Scientist: The target is the nucleotidyltransferase domain-containing protein from Skermania sp. ID1734.

Target sequence: MGFPGNRRPVRPLVRGSRQCSASRRRIVTESVNRLRAAASSAFVDSPVLFAYLFGSHAAGTATARSDIDVAVYCRPLPDLLALRLRMASVLTESSGLAGIEVVVLNGAPLALAGRVCECHVPIYCVDRAARARYESLINRRYREYKVHEERIARDLLARMAVGI

Starting minibinder sequence: GSSSISRELADFFFRVVHEVFGNKDSFEVFKDELKKNGYIPNLSEDEIYLLYNILRRLYPHFNDVDELYDFFRDYRRFQ

Colleague: All structures and outcomes here are computed predictions, not measurements.

Scientist: Assess whether binding suffers from the binder replacements S to N at position 2, L to N at position 51, R to D at position 57 and R to F at position 76.

Colleague: It does; predicted binding falls sharply, and no reliable pose emerges. Originally, binder L51 rests on target M160, R57 hydrogen-bonds to target P12's backbone, and R76 meets target A161 and V162. Polar asparagine may suit methionine poorly, and aspartate cannot donate arginine's bond. The starting design remains the running best.

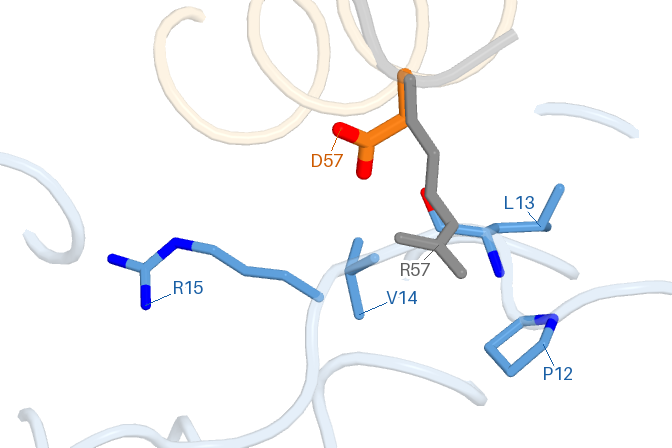
R to D at position 57, overlaid on the earlier pose, with the old side chain gray, the new orange, and target P12 through R15 blue. Throughout, dashed lines are the polar contacts of just the one model drawn; the discussion ignores those that don't recur across predictions.

Scientist: What do F to V at position 72 and R to V at position 77 do?

Colleague: They greatly weaken predicted binding and are dropped. In binder helix 4, F72 lies against target L157, while R77 has no lasting partner. The variant's placement is uncertain, but valine is smaller than phenylalanine and a poor helix former, so it could cost both packing and stability.

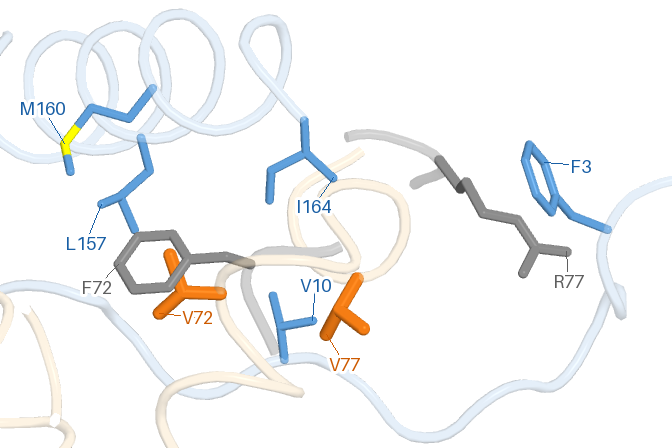
Valines at positions 72 and 77, overlaid on the earlier pose, with target L157 and M160.

Scientist: Is binding impaired by D to F at position 46 and Y to D at position 75?

Colleague: Yes, severely, in the prediction, which finds no convincing complex. Binder D46 hydrogen-bonds to target L110's backbone, which a phenylalanine side chain cannot do. Binder Y75 covers target L13, R154, L157 and A158, a mostly nonpolar patch where burying aspartate is probably costly. Neither replacement stays.

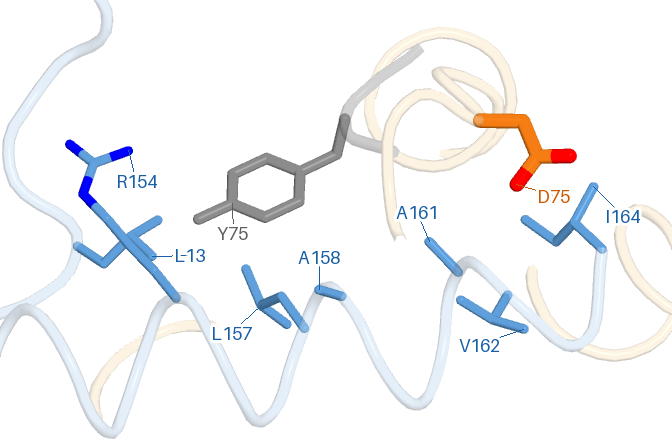
Y to D at position 75, overlaid on the earlier pose, with target L13, R154, L157 and A158.

Scientist: Is affinity lost with S to W at position 3, I to Y at position 5, F to L at position 72 and R to V at position 73?

Colleague: Yes, much of the predicted affinity goes, along with any dependable pose, so the running best stands. Binder S3 and I5 only graze the target's C-terminal end, where large rings may not fit. Leucine might also cover target L157 less fully than binder F72 does.

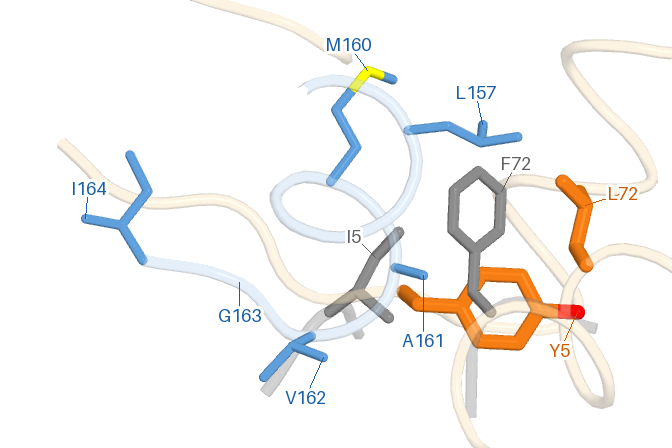
I to Y at position 5 and F to L at position 72, with target L157, M160 and G163.

Scientist: Assess whether I to T at position 5, I to V at position 40, I to K at position 54 and R to N at position 77 damage binding.

Colleague: They do; modelled binding suffers, and they are set aside. In helix 3, binder I54 nestles against target L13, A153 and L157. Lysine keeps the latter two and forms a salt bridge with target E150, but the binder shifts, breaking its bridges from K24 to target D67 and from E47 to target R159. A new charge pair apparently need not repay what is lost elsewhere.

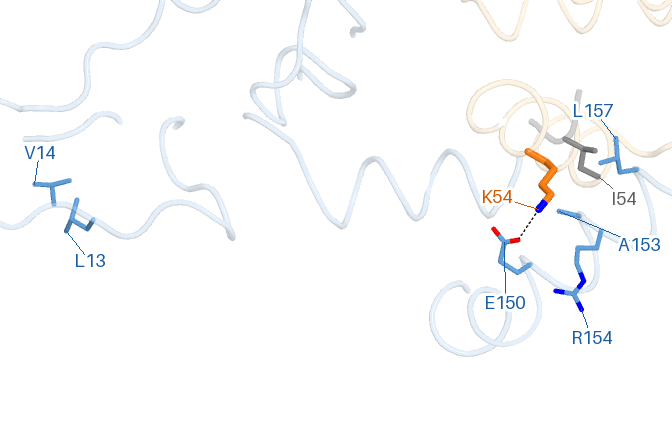
I to K at position 54, with target L13, E150, A153 and L157.

Scientist: What happens with F to S at position 13 and L to Y at position 43?

Colleague: Computed binding becomes far weaker, with no trustworthy pose, and neither is kept. Binder F13, in helix 1, leans on target M160, and little serine probably leaves that hydrophobic side chain exposed. Binder loop residue L43 only brushes target L156 and R159, though a bulkier tyrosine could contribute too.

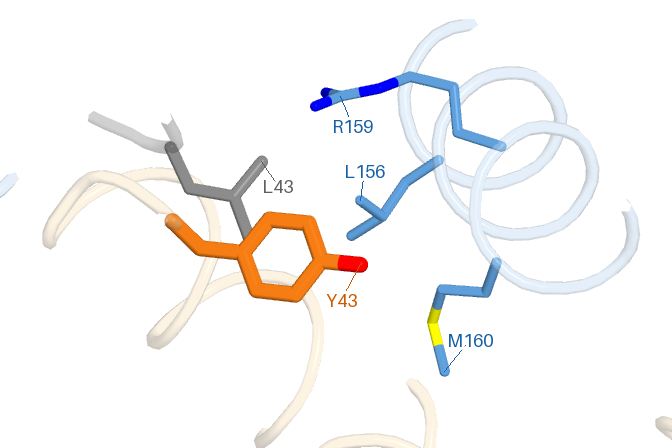
L to Y at position 43, with target L156, R159 and M160.

Scientist: Is binding impaired by S to G at position 2, E to D at position 28, I to F at position 40 and D to N at position 46?

Colleague: Yes, predicted binding is badly impaired, so the running best is unchanged. Binder E28 touches target R84, which shorter aspartate might miss, and neutral asparagine may accept the bond from target L110's backbone less well than D46. With no credible new pose, these remain guesses.

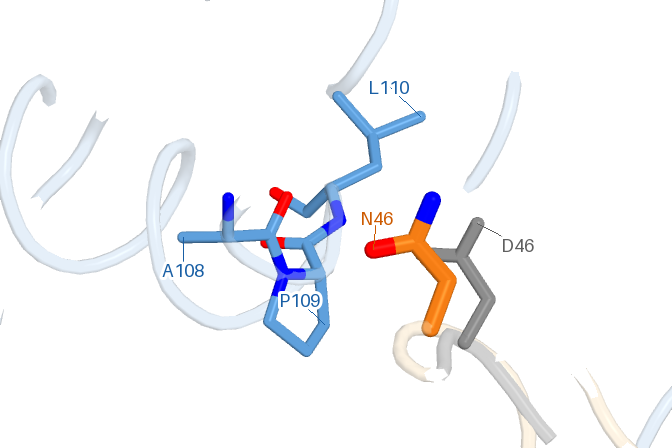
D to N at position 46, overlaid on the earlier pose, with target A108, P109 and L110.

Scientist: Does the variant with E to D at position 45 and F to M at position 78 lose affinity?

Colleague: No, predicted affinity is about the same. Both positions are peripheral: either acid skims target P109, and methionine gives up only a faint contact with target R7. The binder shifts, gaining contacts with target I164 while losing the bridge to target D67, perhaps an even trade. The starting design remains the running best.

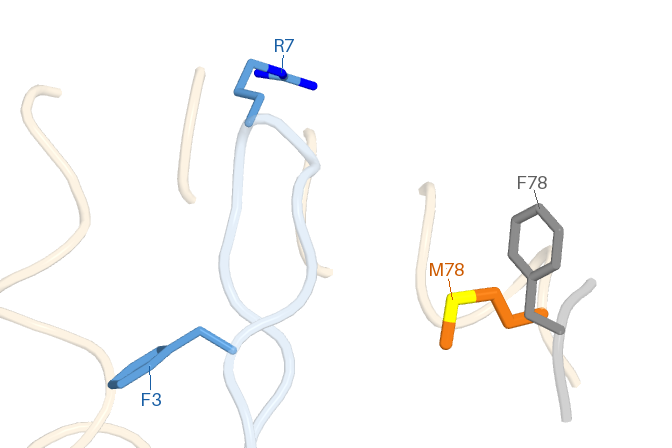
F to M at position 78, with target F3 and R7.

Scientist: Assess whether S to H at position 2, L to A at position 50, R to L at position 57 and H to D at position 61 damage binding.

Colleague: They do; predicted binding drops steeply, no clear pose remains, and the set is discarded. Binder L50 fits against target I152, A153 and L156, where alanine probably leaves a hollow. Leucine cannot make R57's bond to target P12, and binder H61's bond to target R11 is also at risk.

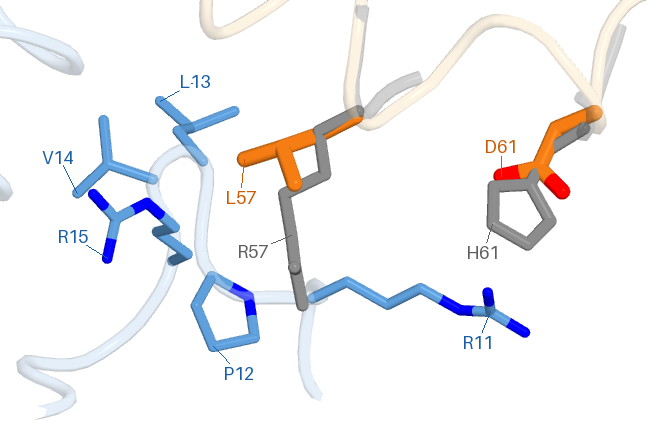
R to L at position 57 and H to D at position 61, overlaid on the earlier pose, with target R11 through R15.

Scientist: What do S to T at position 4, F to L at position 13, E to L at position 47 and F to I at position 72 do?

Colleague: They weaken modelled binding greatly, leave the pose unresolved and go no further. Leucine cannot reproduce binder E47's salt bridge with target R159. Binder F13 and F72 also lose the rings that meet target M160 and L157, so hydrophobic shape may matter too.

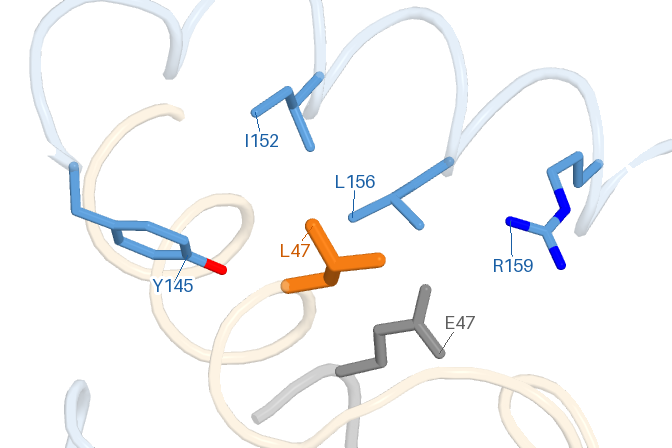
E to L at position 47, with target I152, L156 and R159.

Scientist: Is binding impaired by S to G at position 3, R to Y at position 57, R to L at position 73 and R to A at position 77?

Colleague: Yes, predicted binding is far poorer, without a settled pose, and the running best holds. Of these arginines, only R57 steadily engages the target, at P12 and V14. Rigid tyrosine may fit that loop poorly, though removing three positive charges could matter in itself.

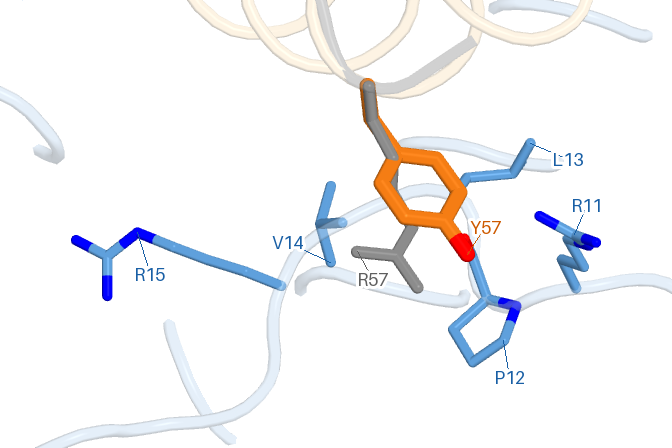
R to Y at position 57, overlaid on the earlier pose, with target P12 and V14.

Scientist: Is affinity lost with E to M at position 28 and Y to F at position 75?

Colleague: No, predicted affinity rises, making this the running best. Binder M28, in helix 2, still meets target R84, and F75 retains target L13, R154, L157 and A158. That largely nonpolar patch may prefer a ring without a hydroxyl. Elsewhere, binder S26 gains a hydrogen bond to target E101, and binder E47 settles against target L156. Neither replacement can take sole credit.

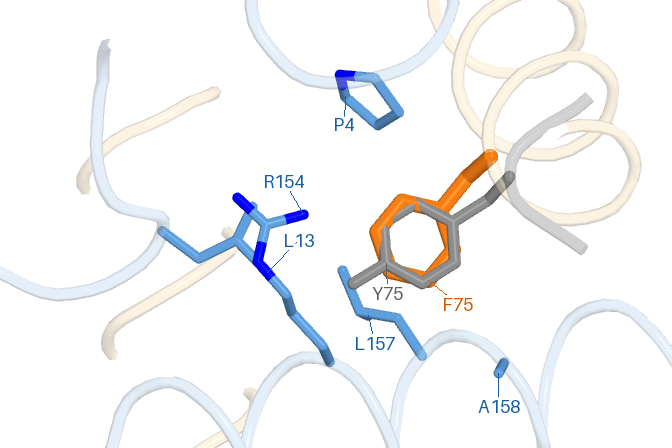
Y to F at position 75, with target L13, R154, L157 and A158.

Scientist: On that design, assess whether S to A at position 6 and R to V at position 57 damage binding.

Colleague: They do; computed binding suffers heavily, the pose becomes unreliable, and both are dropped. Binder S6 and R57 hydrogen-bond to the target backbone at A161 and P12, respectively. Neither new side chain can do so, which plausibly loosens both attachments.

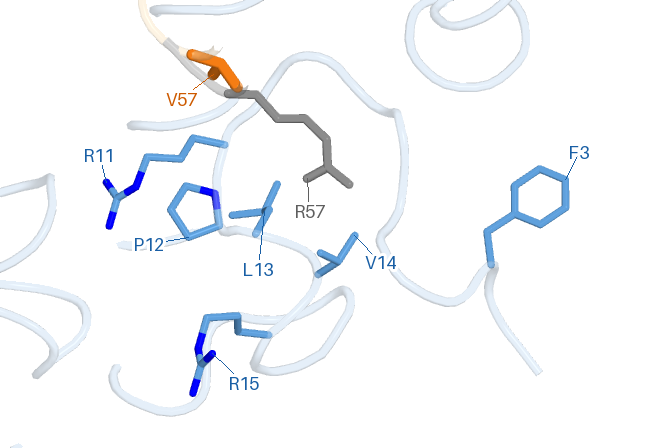
R to V at position 57, with target R11 through R15.

Scientist: What do L to E at position 43 and Y to L at position 49 do to binding?

Colleague: They weaken it drastically in the prediction and are not carried forward. Binder Y49 spreads across target P109, A111 and L112 and hydrogen-bonds to target R115. Leucine lacks both ring and hydroxyl, while glutamate adds charge to a formerly nonpolar loop position. No convincing pose emerges to separate these explanations.

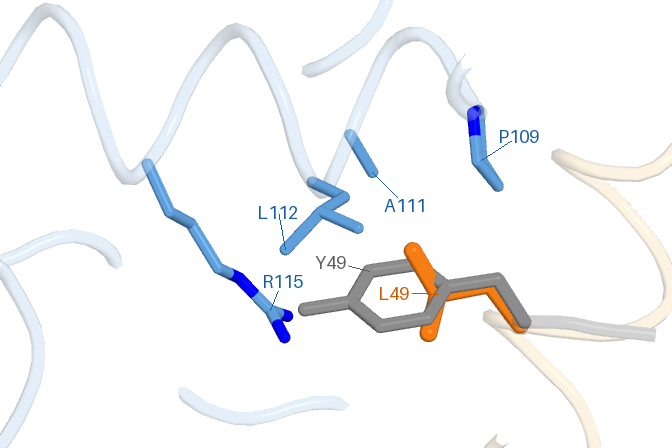
Y to L at position 49, overlaid on the earlier pose, with target P109, A111, L112 and R115.

Scientist: Is binding impaired by G to W at position 1, D to H at position 74, F to L at position 75 and F to T at position 78?

Colleague: Yes, predicted binding is much worse, so the running best stays. Binder L75 keeps target L13, R154 and L157 but misses A158, and binder R76 loses target A161. The new H74 and T78 make only glancing contacts, and W1 makes no lasting one. Thinner packing may contribute, but these modest changes don't fully explain the drop.

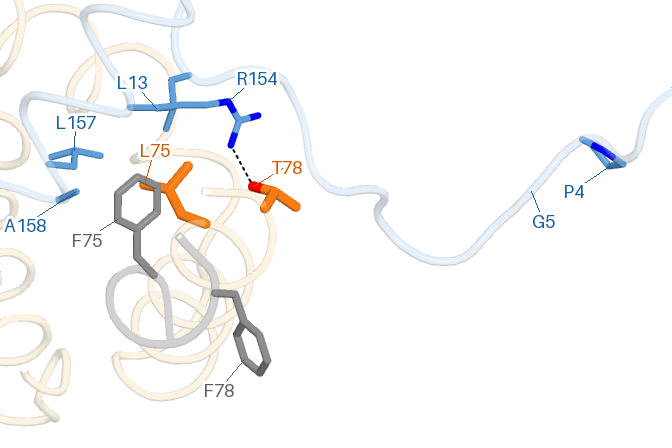
F to L at position 75 and F to T at position 78, with target L13, R154, L157 and A158.

Scientist: Is affinity lost with L to K at position 9, D to E at position 46, E to D at position 47 and L to Q at position 58?

Colleague: No, the variant gains predicted affinity and becomes the running best. Where binder L58 has no steady partner, glutamine's amide hydrogen-bonds to the backbone of target P12 and L13. Longer E46 keeps the bond to target L110 and adds packing there, while D47 preserves the bridge to target R159. Binder K9 gives up leucine's contact with target M160, which binder F72 now reaches. The new bonds are a plausible cause, though this round doesn't isolate them.

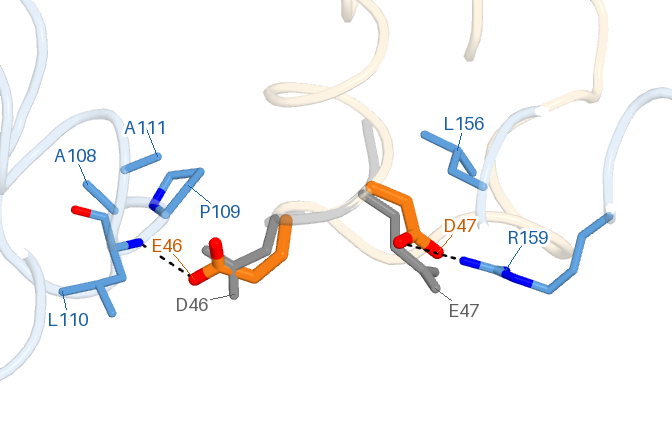
D to E at position 46 and E to D at position 47, with target P109, L110, L156 and R159.

Scientist: Assess whether F to Y at position 27, D to E at position 47, Y to N at position 49 and L to I at position 50 damage binding.

Colleague: They do; predicted binding plunges, leaving no dependable pose, and none is kept. Binder F27 has no steady contact now, and glutamate at 47 bridges to target R159 in earlier designs, so suspicion falls on the others. Asparagine probably cannot span target P109, A111, L112 and R115 as tyrosine does, and isoleucine's branching may fit poorly against target I152, A153 and L156.

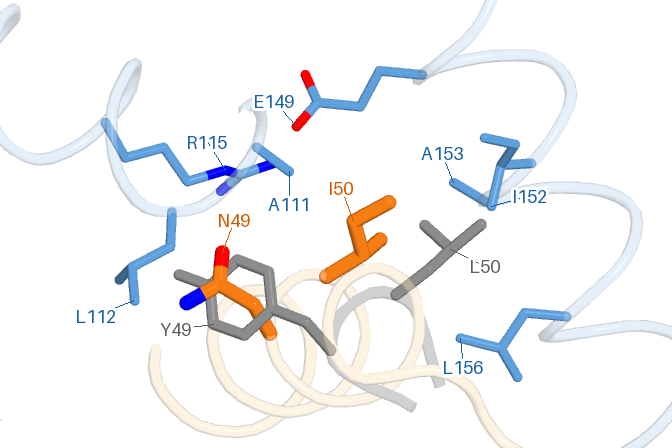
Y to N at position 49 and L to I at position 50, with target L112, R115, I152 and L156.

Scientist: Which design is best overall?

Colleague: The one carrying K9, M28, E46, D47, Q58 and F75, which has a confidently modelled interface and is predicted to bind far better than the start.

Final sequence: GSSSISREKADFFFRVVHEVFGNKDSFMVFKDELKKNGYIPNLSEEDIYLLYNILRRQYPHFNDVDELYDFFRDFRRFQ

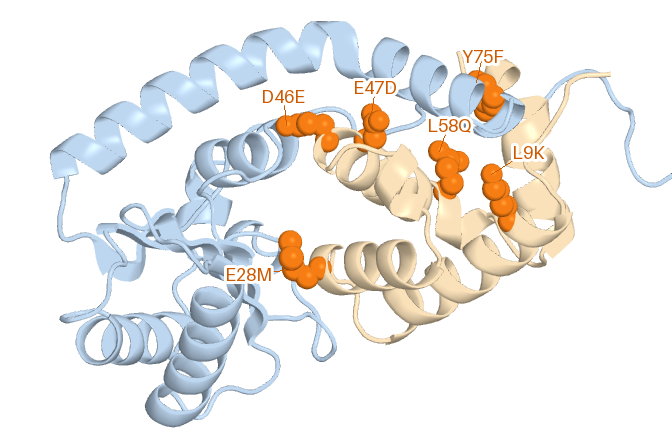
The final complex, with the target pale blue, the binder pale orange and side chains differing from the start as orange spheres.

Scientist: What does this target want from a binder?

Colleague: The predictions favor hydrophobic cover for the target helix from I152 to M160, supplied by binder F13, L50, L51, I54, F71, F72 and F75, plus a broad aromatic at binder position 49 against target P109 and L112. Around that, they favor polar anchors: acids at binder positions 46 and 47 for target L110's backbone and R159, and arginine at 57 and glutamine at 58 for the target backbone around P12 and L13.

They disfavor variants that shrink the contacting aromatics, put charged or polar groups into the hydrophobic face, or remove binder R57. Because every round combines replacements, these preferences at individual positions remain inferences.